Mutating an antibody against a DUF4351 protein

The starting design is an antibody Fv that sits over a short loop and its flanking helices in a DUF4351 domain-containing protein from Acaryochloris thomasi.

Target: MKQSVIYQDIEGVGREKGRQEEGQSLVLRQLAHRFGKLPSVVHQRIKSLSLQQTEDLSIALLDITDLSALETWLQERL

Starting design: VH: QVQLTESGPGLVAPSQSLSITCTVSGFSLSGANMHWVRQPPGKGLEWLVVIWPGDSADYNSALKSRLSISKDNSKSQVFLKMNSLQTDDTAMYYCAREYKNVYWGQGTTLTVSS VL: DIELTQSPATLSVTPGDSVSLSCRASQSVSSNVHWYQQKSHESPRLLIKYASYSLSGIPSRFSGSGSGTDFTLSINSVETEDFGMYFCQQVYDDTETFGGGTKLEIK

Modelled complex:
């Protein structure tokens, strides 16, 4: 039992990290296809977003129209 | 419609400086990546520089000491400056806009000759 | 700097032939390769972005593949308007590089 709970915690952490990385990758692909290549500093900033922040960005993309608006969005949420 | 037009001096003597302008219409410079690329006669394409929407830039490493880029969003213009010109800088110079697609200007010819 | 080597340098074909153009990177660039066509006296035209994504208005006979270091542009059934130069470009780094080009010419 304590061993079983620890494995469930490790599996749960791994599953959440996987969702975070998948979400970041999807958002980065969408941005590059919509707005052109991201400079590496912006790419790194997006790779540092939490799962919640990544989900917030995915929704905000409906209203973000260019890379300048993206950079503003990122800066305002630091 | 998206348009890009390069303009420059045409003929320049060695050791002088190049200044060329890309005038754009149909989009905002604040939302796009802007590039300069050159092509010597009968040769391939050489990437020179990008200026990002936030006005930072990244340069071809071999040419970085001689190049500078700037833009004026209100005039819809991008400027390329190159110092210490030599005859092997003779080329067609293109500006290009990267967004969803990459659109190129028609280019402007620079000849570096005595 | 990331170097791109294109081969062959020249490819002579008859309209209707199917051809493959190679681009090899000196290091992995993932899928960060674009392909351009340049006809005589014209500016380059983007055909394929990010190794395999065709742009709107590009004929379906053009396709791209590859990842890592090896990339291919395929043209199924070459048409007379396809003759010209083809360039690959790496867009992996903040700085970029073009390959030396492949000339597609009529036999």
């Amino acid at each position: 039992m304590k061993q079983s709970v620890i494995y469930q915690d490790i599996e749960g952490v791994g599953r959440e990290k996987g969702r975070q990385e998948e979400g970041q990758s999807l958002v980065l692909r969408q941005l590059a296809h919509r707005f052109g290549k991201l400079p590496s500093v912006v790419h790194q900033r997006i790779k540092s977003l939490s799962l919640q922040q990544t989900e917030d960005l995915s929704i905000a993309l409906l209203d973000i129209t260019d890379l300048s608006a993206l950079e503003t969005w990122l800066q305002e949420r630091l | 419609q998206v348009q890009l037009t390069e303009s420059g001096p045409g003929l320049v003597a060695p050791s002088q400086s190049l200044s060329i302008t890309c005038t754009v219409s149909g989009f905002s410079l604040s939302g796009a990546n802007m590039h300069w690329v050159r092509q010597p006669p009968g040769k391939g394409l050489e990437w020179l520089v990008v200026i990002w929407p936030g006005d930072s830039a990244d340069y071809n490493s071999a040419l970085k000491s001689r190049l500078s880029i700037s833009k004026d969003n209100s005039k819809s213009q991008v400027f390329l400056k190159m110092n210490s010109l030599q005859t092997d800088d003779t080329a067609m110079y293109y500006c290009a806009r990267e967004y969803k697609n990459v659109y190129w200007g028609q280019g402007t010819t620079l000849t570096v000759s005595s | 700097d990331i170097e791109l080597t294109q081969s062959p340098a020249t490819l002579s074909v008859t309209p209707g032939d199917s051809v493959s153009l190679s681009c090899r990177a000196s290091q992995s660039v993932s899928s960060n390769v674009h392909w351009y066509q340049q006809k005589s006296h014209e500016s380059p035209r983007l055909l394929i972005k990010y190794a395999s994504y065709s742009l709107s208005g590009i004929p379906s006979r053009f396709s791209g593949s590859g990842s890592g270091t090896d990339f291919t542009l395929s043209i199924n059934s070459v048409e007379t308007e396809d003759f010209g130069m083809y360039f690959c470009q790496q867009v992996y780094d903040d700085t970029e590089t073009f390959g030396g080009g492949t000339k597609l010419e009529i036999k």

H: and L: mark heavy- and light-chain residues, target residues have no prefix, and each chain is numbered sequentially. All structures and binding effects here are computed, not measured.

The loop's K37 forms a salt bridge with L:E96, while H:N33 and H:E98 hydrogen-bond to its backbone. Nearby, L:K49, L:Y50 and L:Y53 gather around the target's H33.

The first step is L:D94Q/L:E96D, changing an aspartate that hydrogen-bonds to S40 and the glutamate paired with K37. As a result, predicted affinity drops sharply. No reliable pose emerges, though the shorter acid may struggle to reach K37.

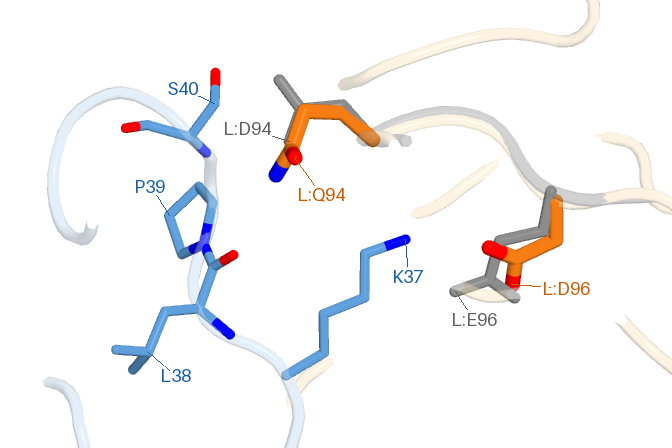
L:D94Q/L:E96D beside K37 through S40, with old side chains gray, new ones orange and target residues blue. In every panel, a dashed line is a polar contact in that particular model; a bond that most other predictions lack is treated as absent in the text.

H:W52E/H:Y99F alters the tryptophan lying against K37, L38 and P39, and a tyrosine touching F35, G36 and T65. The computed effect on binding is strongly unfavorable. The pose is uncertain; losing either the broad ring or the tyrosine hydroxyl could be responsible.

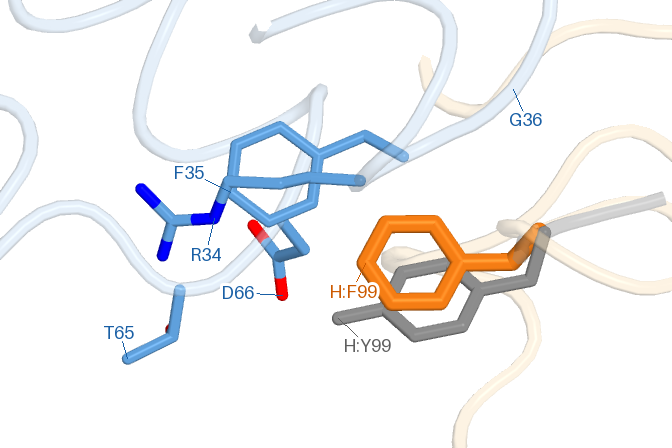
H:Y99F near F35, G36 and T65.

H:W52Y/L:T95D changes that same tryptophan and a threonine that grazes K37. This variant is expected to bind better, and becomes the working design. H:Y52 keeps the packing and adds a hydrogen bond to the L38 backbone, a plausible source of the gain, while L:D95 makes no lasting contact. The pose shifts, bringing H:V50 onto K37 and H:D58 to S40 but loosening H:Y99.

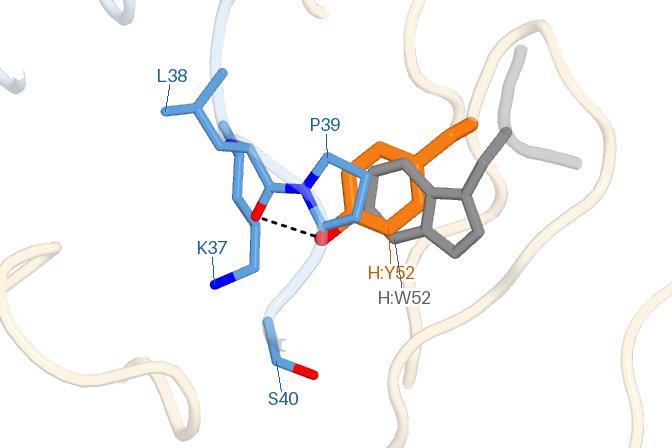
H:W52Y beside K37 through S40.

H:S56I/H:Y99Q replaces a serine that brushes P39 and the tyrosine now only skimming R34 and G36. Modelling suggests better binding, so both mutations carry forward. H:I56 just reaches E71, whereas H:Q99 packs against F35 and hydrogen-bonds to the R34 backbone. Its amide probably suits the exposed backbone at this helix end. H:K100 and L:K49 also gain contacts with H33.

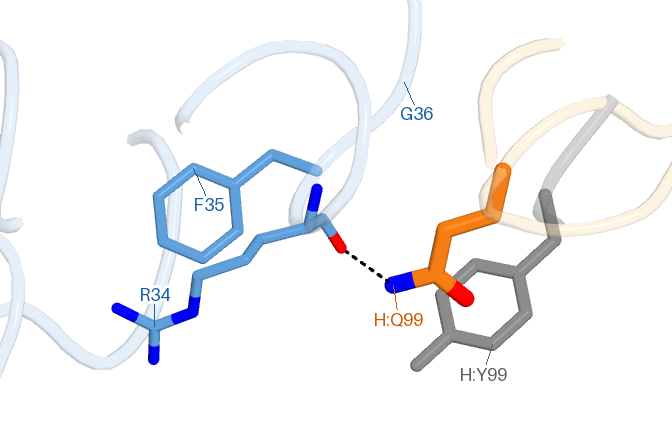
H:Y99Q beside R34, F35 and G36.

H:Y52K/L:D94L swaps the tyrosine covering the loop and the aspartate bonded to S40. In the prediction, the binder becomes far less sticky. Both newcomers still pack, but the hydrogen bonds to L38 and S40 disappear, as do H:Q99's contacts. Packing alone may not replace those polar links.

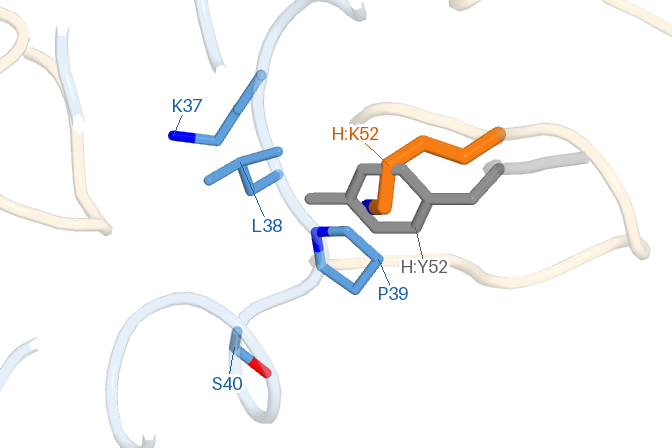
H:Y52K beside K37 through S40.

H:Y52A/L:Y50V trims two tyrosines, one on the loop and one now resting on R29. Judged against the working design, modelled binding is greatly diminished. No dependable pose is found, perhaps because the small side chains leave too little packing surface.

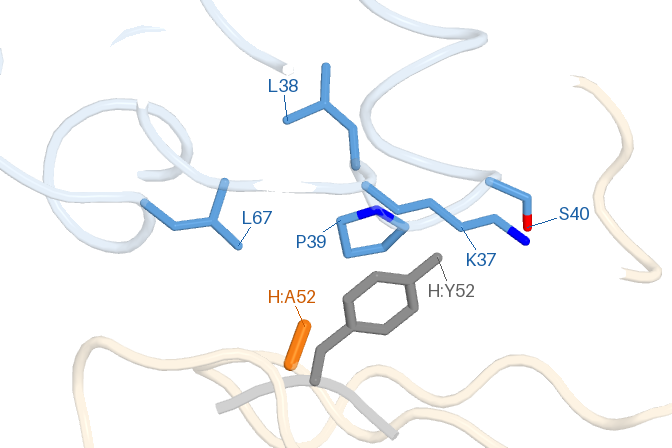
H:Y52A near K37 through S40 and L67.

L:S30H/L:D94W puts rings in place of a serine that grazes S25 and the aspartate holding S40. Predicted affinity falls steeply. The binder's placement is unclear, but tryptophan may be a poor substitute for a small hydrogen-bond acceptor.

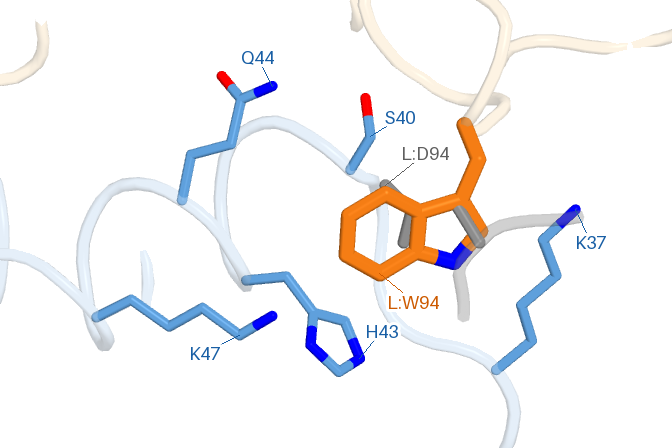
L:D94W near K37, S40 and H43.

H:E98Y/L:D94Y replaces that aspartate again, along with the glutamate lying against G36 and K37. The calculated effect on binding is very unfavorable. L:Y94 makes added contacts, including with L38 and H43, but H:Y98 loses K37 and only brushes G36. The lost backbone bond, or the removal of two negative charges near a lysine, may outweigh the gains.

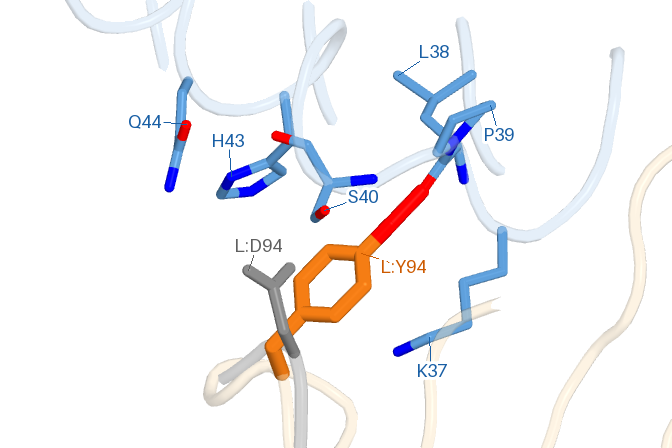
L:D94Y near K37 through S40 and H43.

H:Y52R/L:D93N changes the loop-covering tyrosine and an aspartate at the edge of K37. The variant is predicted to be much less able to bind. L:N93 gains a backbone bond to K37, but H:R52 loses L38 and H:D58 leaves S40. Although the arginine bonds to K37's backbone, their neighboring positive charges probably repel.

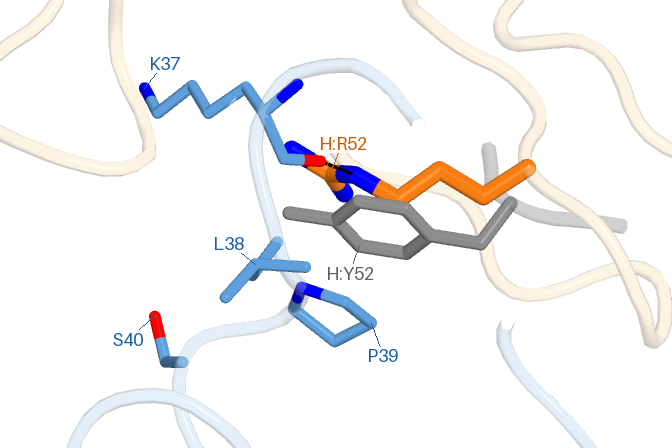
H:Y52R beside K37 through S40.

L:S54R/L:D95E alters two residues with no lasting target contact. The calculation suggests essentially unchanged binding, and the working design stays. Neither replacement engages the target, which likely explains the indifference.

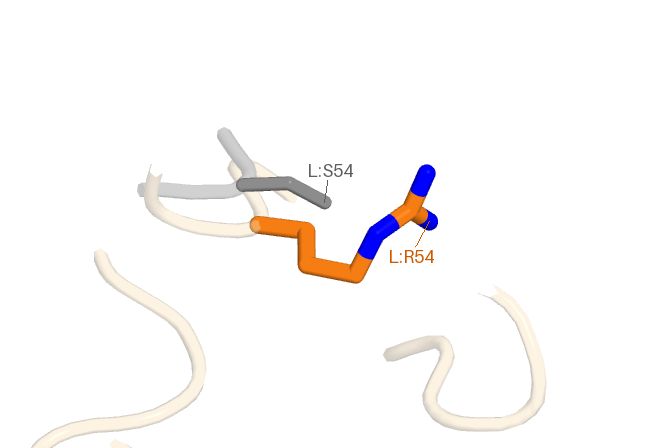
L:S54R, with no target residue close enough to draw.

H:Y52M/L:Y53L replaces the tyrosines on the loop and on H33. The modelled binder is about as sticky as before, and the pair is not kept. H:M52 packs only against P39, and L:L53 scarcely reaches H33. New contacts may compensate: H:I56 with P39, L:S30 with R29 and L:Y50 with H33.

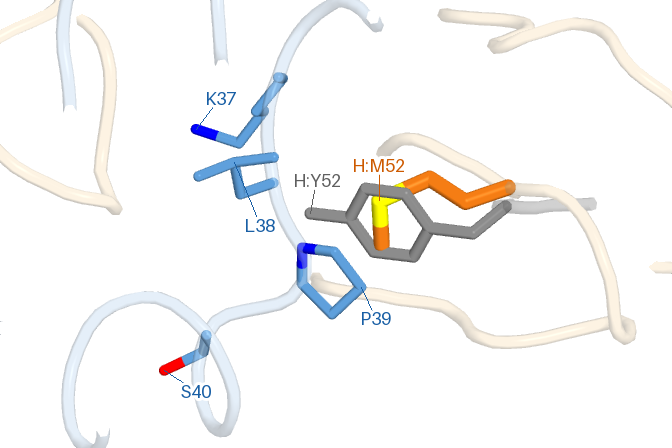
H:Y52M beside K37 through S40.

H:D58S/L:Y53L repeats that light-chain mutation and shortens an aspartate bonded to the S40 backbone. Compared with the working design, predicted binding is diminished. H:S58 loses touch with the target, and H:Y52 loses its L38 bond. Since L:Y53L was tolerated in the previous pairing, suspicion falls on H:D58S.

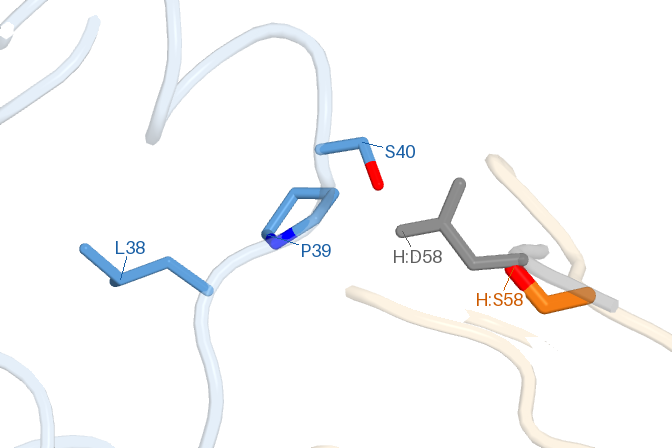
H:D58S beside L38, P39 and S40.

H:Y52I/L:D93L puts branched hydrophobic residues in place of the loop-covering tyrosine and the aspartate grazing K37. Computed affinity decreases greatly as a result. There is no trustworthy pose to explain why; isoleucine may fit the loop less well than a flat ring or flexible methionine.

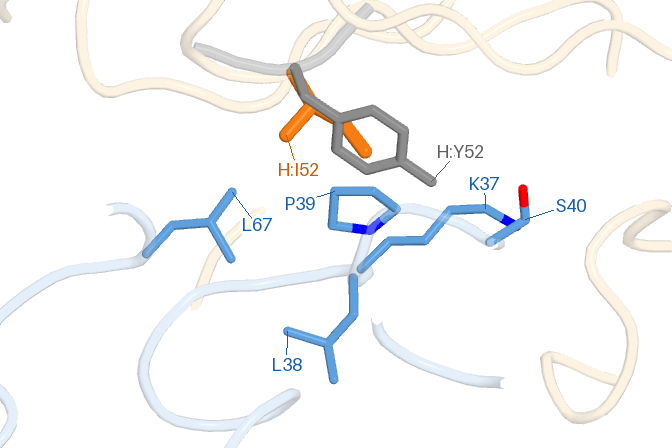
H:Y52I near K37 through S40 and L67.

L:Y92A/L:D93Y changes residues that lightly touch H43 and K37, respectively. The expected effect on binding is unfavorable. Their replacements touch just as lightly, so local contacts do not explain it, although elsewhere H:Q99 loses its R34 bond and L:K49 its packing against H33.

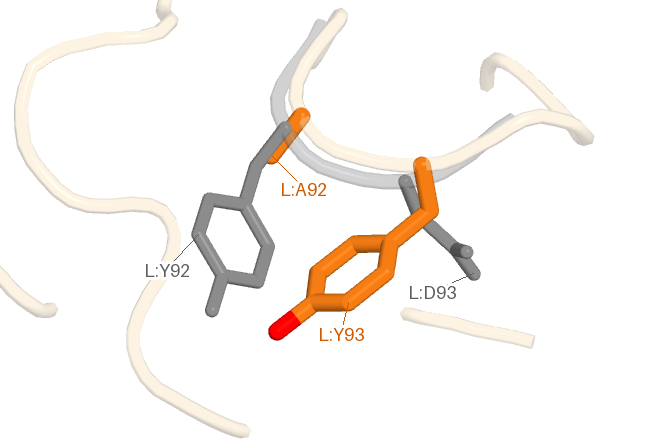
L:Y92A/L:D93Y, with no target residue close enough to draw.

H:D58G/L:Y53F removes the side chain bonded to S40 and the hydroxyl of the tyrosine on H33. Modelling points to poorer binding. L:F53 still lies against H33, but H:G58 makes no stable contact, the pose shifts and H:Y52 again loses its L38 bond. H:D58 may therefore help hold the heavy chain against the loop.

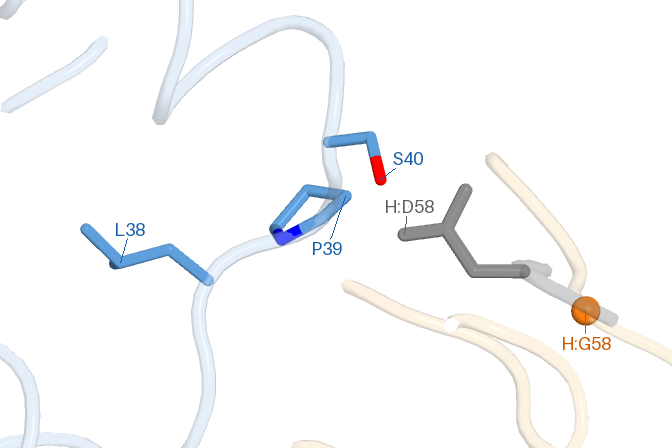
H:D58G beside L38, P39 and S40.

The best design overall carries H:W52Y/H:S56I/H:Y99Q/L:T95D. It is predicted to bind far better than the start, with moderate confidence in its interface.

Final design: VH: QVQLTESGPGLVAPSQSLSITCTVSGFSLSGANMHWVRQPPGKGLEWLVVIYPGDIADYNSALKSRLSISKDNSKSQVFLKMNSLQTDDTAMYYCAREQKNVYWGQGTTLTVSS VL: DIELTQSPATLSVTPGDSVSLSCRASQSVSSNVHWYQQKSHESPRLLIKYASYSLSGIPSRFSGSGSGTDFTLSINSVETEDFGMYFCQQVYDDDETFGGGTKLEIK

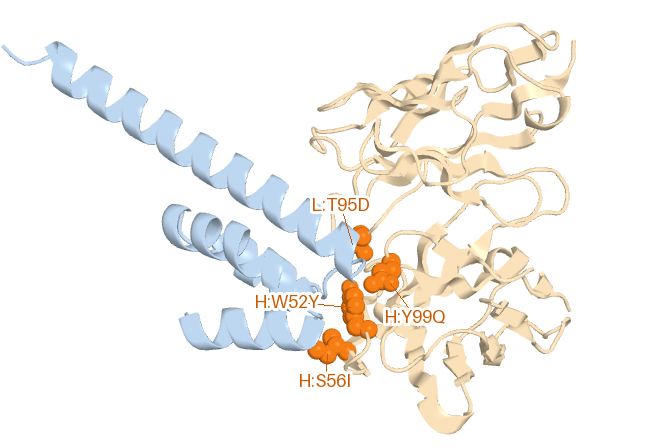
The final complex, with the target pale blue, the binder pale orange and mutated side chains as orange spheres.

The predictions favor a binder that surrounds K37 and hydrogen-bonds to the backbone around it, though paired mutations leave each residue's share uncertain. That means keeping the acidic L:E96 at the lysine's charge, H:N33 and H:E98 at its backbone, and aspartates H:D58 and L:D94 at S40. Tyrosine at H:52 offers both packing and a backbone bond, with methionine tolerated in one pairing, and glutamine at H:99 appears to suit the helix end. They argue against charged, tiny or beta-branched residues at H:52, shrinking H:D58, and trading H:E98 or L:D94 for larger neutral side chains.